We start with a nanobody of 120 residues, modelled against a bacterial polyketide cyclase. No experimental measurements enter here: the structures and the effects on binding are all computed predictions.

Here is the target: MSIKVAITVKDSLEHVWECWTQPDHIKEWYHAADTWYVPSAESDFKEGGAFKTRMAAMDKSGAFDFAGTFTSIVKHERIAFTLDDGRKVLVKFEEDEDGINITEEFDAAPGQAPDAQQMGWQLILRSFKSYVEN

And here is the starting design: QVQLQESGGGLVQAGGSLRLSCAASGSLSSFVVFGWYRQAPGKEREQVAGITSNGELMYADSVKGRFTISRDNDTVYLQMNSLKPEDTAVYYCAAFREIKGEPFLLRIYWGQGTQVTVSS

Structure prediction before any mutation:
Amino acid sequence: MSIKVAITVKDSLEHVWECWTQPDHIKEWYHAADTWYVPSAESDFKEGGAFKTRMAAMDKSGAFDFAGTFTSIVKHERIAFTLDDGRKVLVKFEEDEDGINITEEFDAAPGQAPDAQQMGWQLILRSFKSYVEN
Amino acid sequence: QVQLQESGGGLVQAGGSLRLSCAASGSLSSFVVFGWYRQAPGKEREQVAGITSNGELMYADSVKGRFTISRDNDTVYLQMNSLKPEDTAVYYCAAFREIKGEPFLLRIYWGQGTQVTVSS
């Protein structure tokens, strides 16, 4: 079962791609709420390369590694990866007159409500939009 | 726990308007997103609109420009204008809360649903 989320970012494709892919940018936006932050992000940004984004709660209640391996990268068009738990993710970038349309399609985690997962990933996309546009 | 109750559904002619309300039995101050979903007969439930705790708005393309989500304390509203027969569905209110220590996990609270029927 796959879940899809999307957002439109009003900026250049080059800047959107840079903010999405560069660890120094990722550290600033990769959270669903301001109660979380990213103490570290690593990316060997090539097909077969590994990435790891560590997220931590501000109140120290938990930490989580969002990590996997890139399986396809087409500059300014798409990024595919497999998470360490085997779930596949496809991110697409498409420019039109409204800006850059970003879509993420990902395998649902078992044992969690699909609508809850969709909203969590959507909130991270909204953090990205806010970061890039402000 | 928190219970959500929708109201304001009914029968309306195409081009008409309805305003849905979602009242909470408890405080919504601890939730991060509030939303409206709908399910038409034979179709999967879909998000219609959402509002984050800091006021950011989300709309499905099919309703953008016609529907407006808003919140006043513990009540969430959906103003539906220029209604079409395709908007016929059961509308559900939803509220999303963070699960402590889990950055991607949200807990959803659902309302019971209210029927909206748009006749041609």

Residues are numbered straight along each chain, without an antibody numbering scheme. The nanobody sits against a target helix, with V33 from CDR1, M58 from CDR2, and F96 and L106 from CDR3 gathered around the target's M119. At one end of that helix, target D115 forms a salt bridge with R45 of the binder's framework. At the other, target R126 makes a hydrogen bond to the backbone of binder L57. CDR3 also reaches beyond the helix, setting P103 and F104 among hydrophobic target residues such as W36, M55 and F64.

We begin beside the helix. Swap in F to M at position 96, and the nanobody is predicted to end up a weaker binder. Both side chains rest against target M119, so the partner stays the same. A flat, rigid ring may simply give that methionine a better surface than another flexible chain does. We keep the phenylalanine.

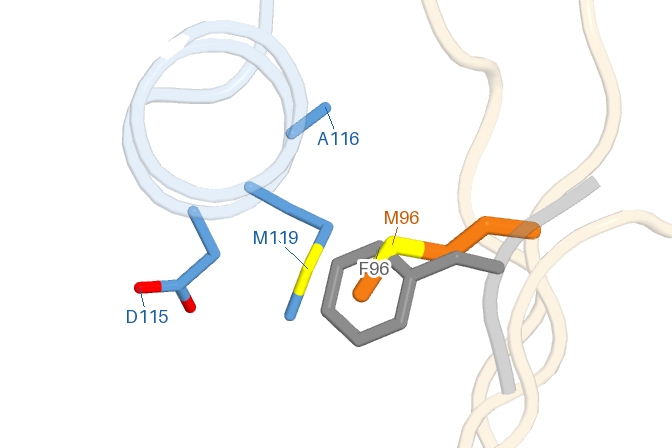
F to M at binder position 96, with the old side chain in gray, the new one in orange, and target D115, A116 and M119 in blue. Each close-up shows one of several predicted models, with close polar atoms joined by dashes; the text counts only contacts that most of the models share.

Applied to the starting design, E to G at position 56 favors binding in the prediction. This CDR2 glutamate only grazes target R126, and so does the glycine, so the contacts don't explain the gain. Perhaps glycine's backbone freedom helps the loop settle where its neighbours, L57 and M58, meet that arginine. We carry G56 forward.

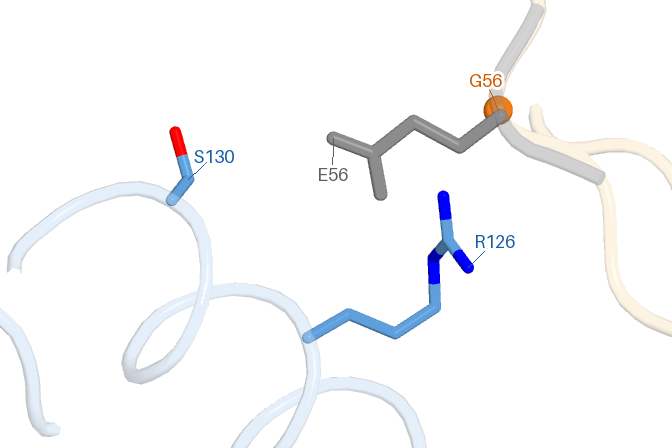
E to G at binder position 56, shown with target R126 and S130.

Note that the next variant, F to L at position 104 together with L to V at position 106, is expected to weaken the complex. The leucine at 104 still lies against target M55, F64, F66 and I124, but loses Y30. The valine at 106 keeps target M119 and adds A116. Elsewhere, binder L105 picks up target Q117, while binder K100 leaves target S61. The loop's contacts are redistributed, and we can't say which replacement is responsible for the loss. Neither stays.

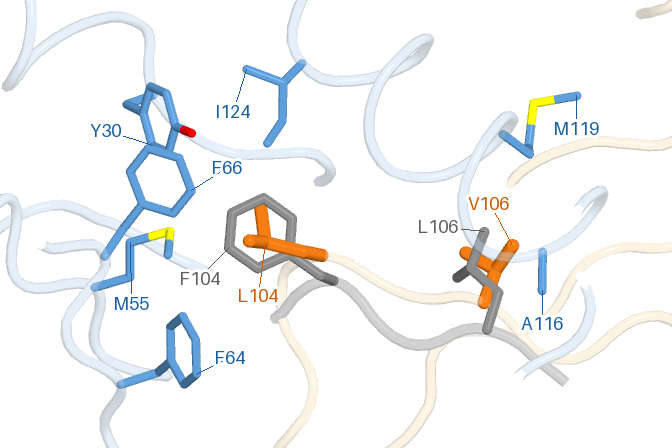
F to L at binder position 104 and L to V at position 106, with target Y30, M55, F64, F66, A116, M119 and I124.

Now swap in V to L at position 33 and M to T at position 58, and we get a far weaker predicted binder. Beforehand, V33 touches target M119 and L123, and M58 spans target M119 and R126. Afterwards, the nanobody can't be placed reliably, so we have no new contacts to read. Enlarging one side chain and shortening another may spoil the fit around the helix, though either alone could be the cause. We drop both.

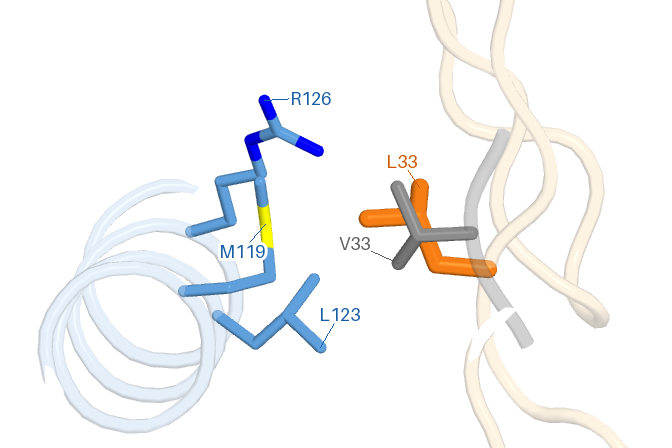
V to L at binder position 33, shown with target M119, L123 and R126.

Applied to the best design so far, L to K at position 106 is computed to be roughly neutral for binding. The leucine leans on target M119, whereas the lysine only brushes A32, A116, M119 and L123. Binder L105 gains contact with target A116, and binder E98 loses its hydrogen bond to target T35. These changes may roughly cancel, with lysine's hydrocarbon stem partly standing in for leucine. Without a clear gain, L106 stays.

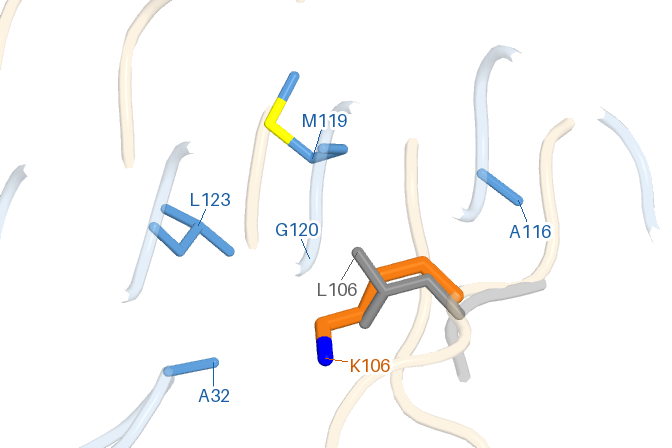
L to K at binder position 106, among target A32, A116, M119, G120 and L123.

Back in CDR2, note that G to M at position 56 is expected to weaken the complex. The methionine lies against target R126, which the glycine hardly reaches, so here we add a contact and still lose ground. That fits the idea that this position benefits more from flexibility or free space than from a side chain. We keep the glycine.

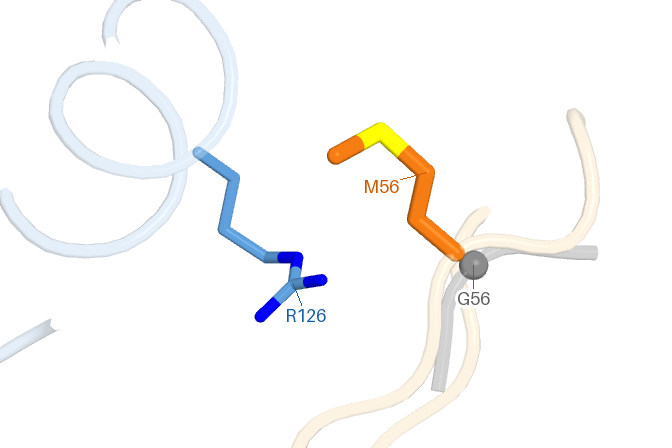
G to M at binder position 56, shown with target R126.

Swap in F to L at position 96, and the modelled binding ends up far weaker. Leucine still meets target M119, and binder K100 even gains a salt bridge with target D59. But binder I108 comes away from target D115 and A116. Since methionine also falls short at 96, a reasonable inference is that the aromatic ring both covers the helix and helps position the nearby part of CDR3. F96 remains.

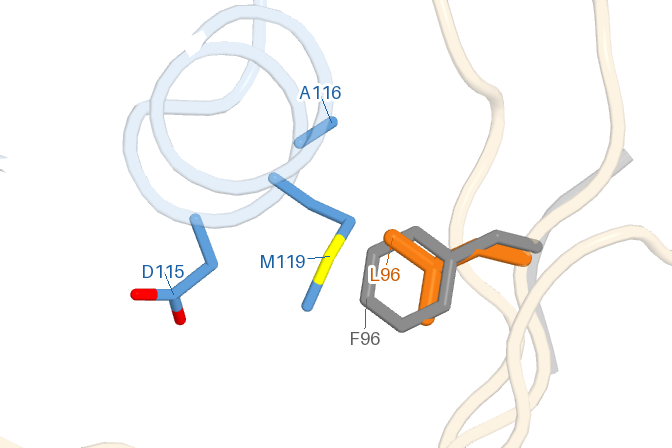
F to L at binder position 96, with target D115, A116 and M119.

Applied to the best design so far, L to R at position 105 favors predicted binding. Old and new side chains both lie against Q112, in a target loop, and no new hydrogen bond or salt bridge appears to account for the difference. Arginine may suit this polar spot because it offers a long stem for packing and a tip that is comfortable in water. We carry R105 forward alongside G56.

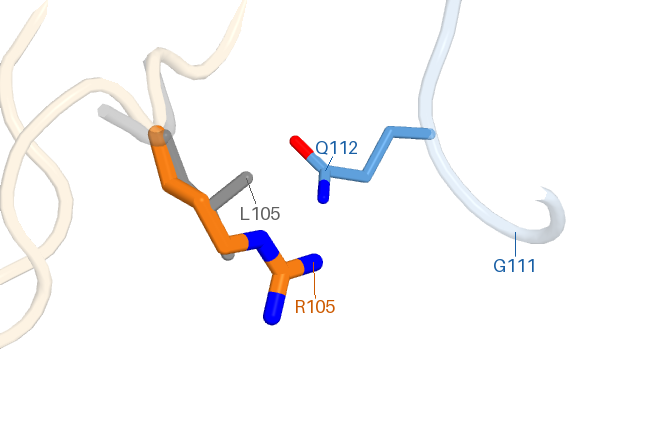
L to R at binder position 105, shown with target G111 and Q112.

A little earlier in CDR3, G to L at position 101 is expected to weaken the complex. The glycine makes a backbone hydrogen bond to target S61. The leucine loses that bond and makes only glancing contact with target W36, S61 and A63. Binder F96 gains target A116 and binder L106 gains target G120, apparently without making up the difference. Glycine probably allows a close approach that a branched side chain obstructs, and we keep it.

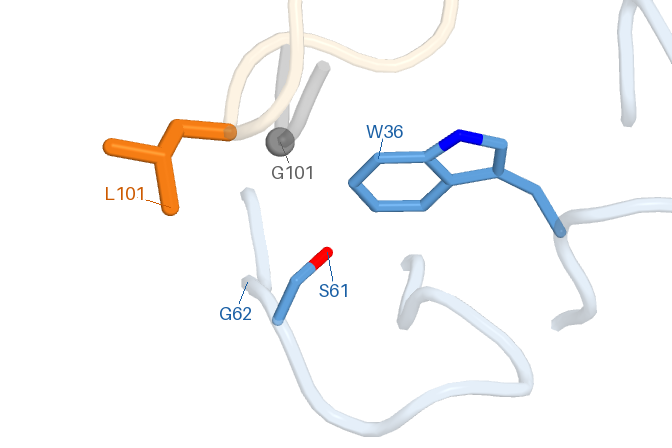
G to L at binder position 101, with target W36, S61 and G62.

Swap in R to W at position 105, and the nanobody comes out a weaker binder in the prediction. Tryptophan keeps the contact with target Q112 and extends to A109 and Q117, while binder F104 gains target W121. The added contacts give no direct reason for the loss, although a bulky ring may be less at home than arginine beside those polar glutamines. R105 stays.

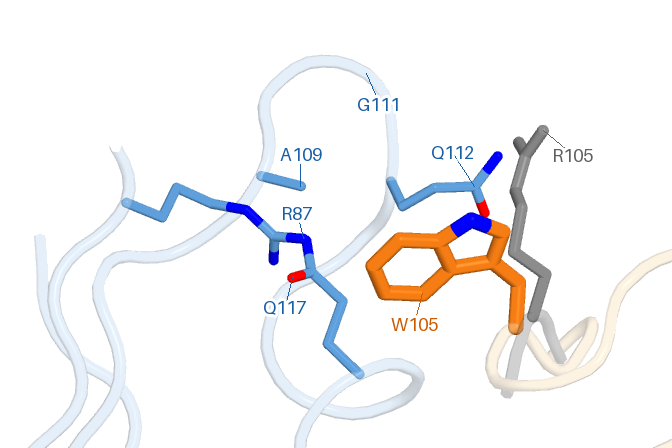
R to W at binder position 105, among target R87, A109, G111, Q112 and Q117.

Applied together to the best design so far, L to G at position 57 and R to K at position 105 are predicted to disfavor binding. The backbone at 57 still hydrogen bonds to target R126, and the lysine still touches target Q112, so the contacts leave this unexplained. A second consecutive glycine might make CDR2 too floppy, or lysine might be an imperfect substitute for arginine. This variant can't separate the two, and we take neither.

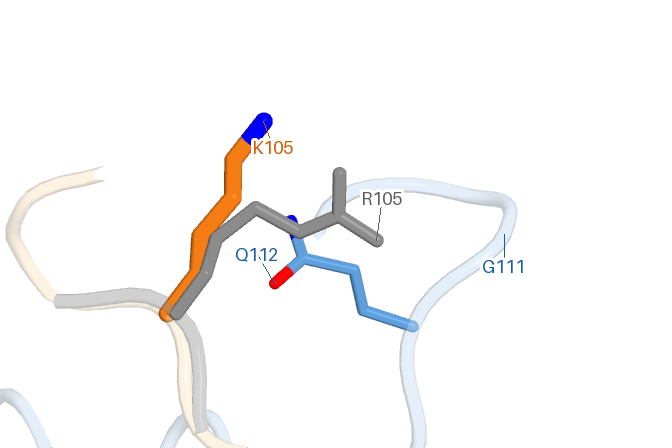
R to K at binder position 105, shown with target G111 and Q112.

Next, note that F to K at position 104 is expected to weaken the complex greatly. In the best design so far, the phenylalanine sits among target Y30, A32, M55 and I124. Lysine makes a hydrogen bond to target Y30 and lies against Y30, W121 and I124, giving up A32 and M55. The likely trouble is a charge in largely hydrophobic surroundings, where a hydrogen bond can't repay the cost of leaving water. We discard this replacement.

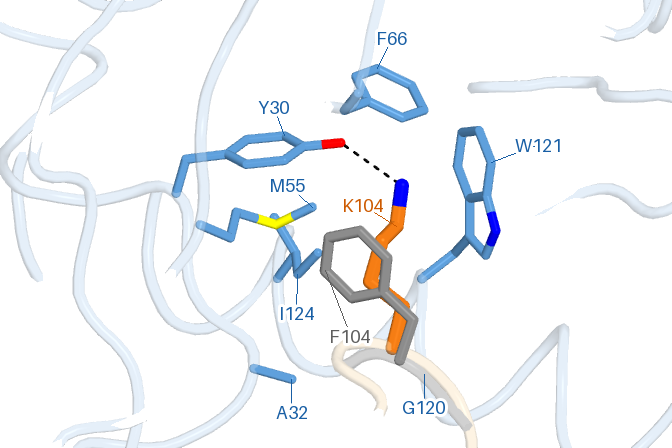
F to K at binder position 104, with target Y30, A32, M55, F66, G120, W121 and I124.

Swap in F to L at position 96 along with P to L at position 103, and predicted binding ends up far weaker. The original F96 covers target M119, and P103 nestles against target W36, M55 and F64. With both replaced, no trustworthy arrangement of the complex emerges. We know that leucine at 96 was very costly on its own, so we can't tell how much losing the proline adds. Both original residues stay.

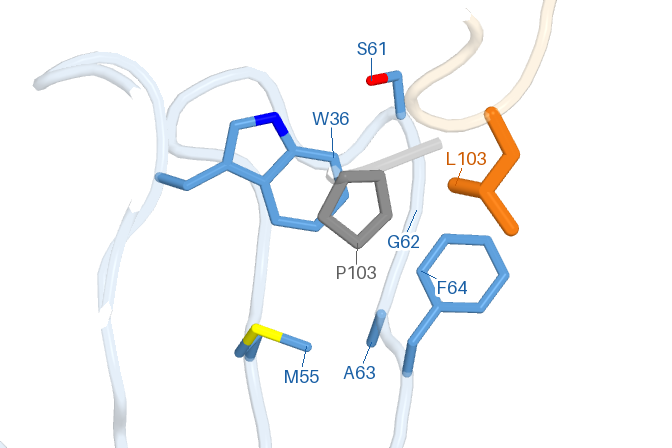
P to L at binder position 103, with the variant laid onto the earlier design's pose beside target W36, M55, S61, G62, A63 and F64.

Applied to the best design so far, G to F at position 56 with I to L at position 108 strongly disfavors computed binding. The new ring presses against target R126, while binder L57 loses its backbone hydrogen bond to that arginine and binder M58 loses contact with it too. At 108, leucine keeps target D115 but lets go of A116, which binder F96 now touches. Bulk at 56 may displace the arginine's other partners, though the replacement at 108 could share the blame. Neither is kept.

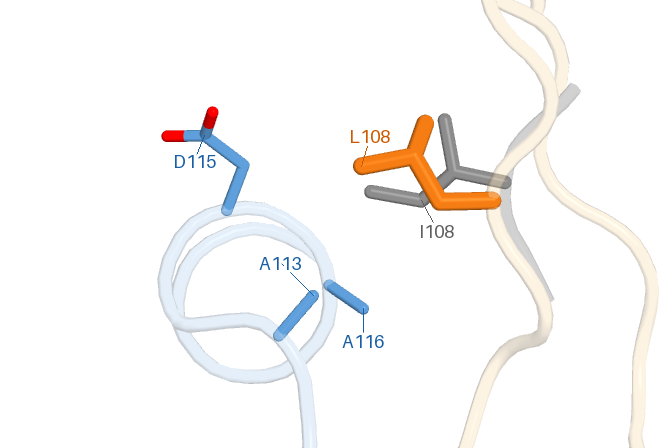
I to L at binder position 108, shown with target A113, D115 and A116.

Now note that F to L at position 34 together with F to G at position 104 is expected to strengthen the complex. Position 34, in CDR1, has no consistent contact with the target before or after. At 104, the ring's contacts with target Y30, A32, M55 and I124 give way to a glycine that just skims W36, M55 and G120. Meanwhile, binder P103 gains target A56, A57 and G62. Glycine may let the loop reseat its proline, while L34 might adjust the nanobody from within. We can't credit either alone, and both go forward.

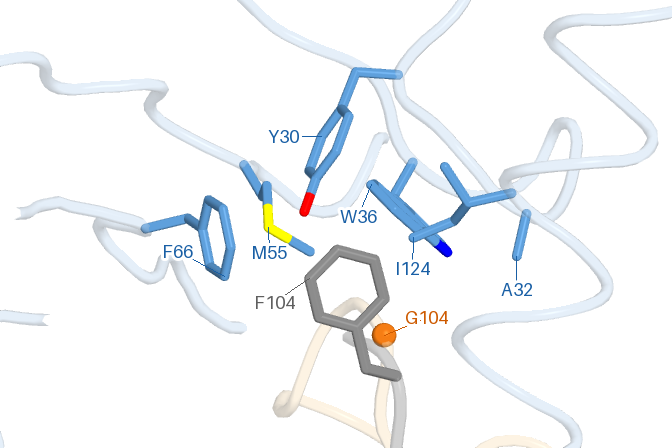
F to G at binder position 104, among target Y30, A32, W36, M55, F66 and I124.

That gives us the best design overall, carrying F to L at position 34, E to G at position 56, F to G at position 104 and L to R at position 105. It is predicted to bind far better than the start, and its interface is modelled with confidence.

Here is its sequence: QVQLQESGGGLVQAGGSLRLSCAASGSLSSFVVLGWYRQAPGKEREQVAGITSNGGLMYADSVKGRFTISRDNDTVYLQMNSLKPEDTAVYYCAAFREIKGEPGRLRIYWGQGTQVTVSS

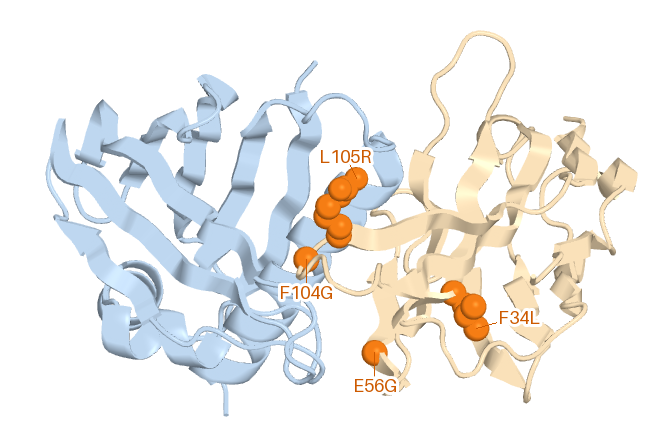
The whole final complex, with the target in pale blue, the binder in pale orange, and the side chains that differ from the start as orange spheres.

So what does this target want from a binder? The predictions favor a hydrophobic cradle for target M119, built from binder V33, M58, F96 and L106, with the clearest case for the aromatic ring at 96. Polar anchors flank that cradle in the best design. Binder R45 pairs with target D115, with Y37 and W110 of the framework alongside, and binder I108 rests on target A116. At the other end, the backbone of binder L57 holds target R126, and glycine is the preferred neighbour at 56.

In CDR3, the favored design sets P103 against target W36 and M55, with hydrogen bonds from binder E98 to target T35 and from binder G101 to target S61, and a salt bridge from binder K100 to target D59. Arginine is the preferred residue at 105, beside target Q112. The ring at 104 can give way to glycine, at least in the company of L34.

The predictions argue against a positive charge at binder position 104, a methionine or leucine at 96, and added bulk at 56, 101 or 105. Several variants touch more of the target and still fare worse, so what they seem to favor is a close fit around the helix, with room for the binder's loops to settle.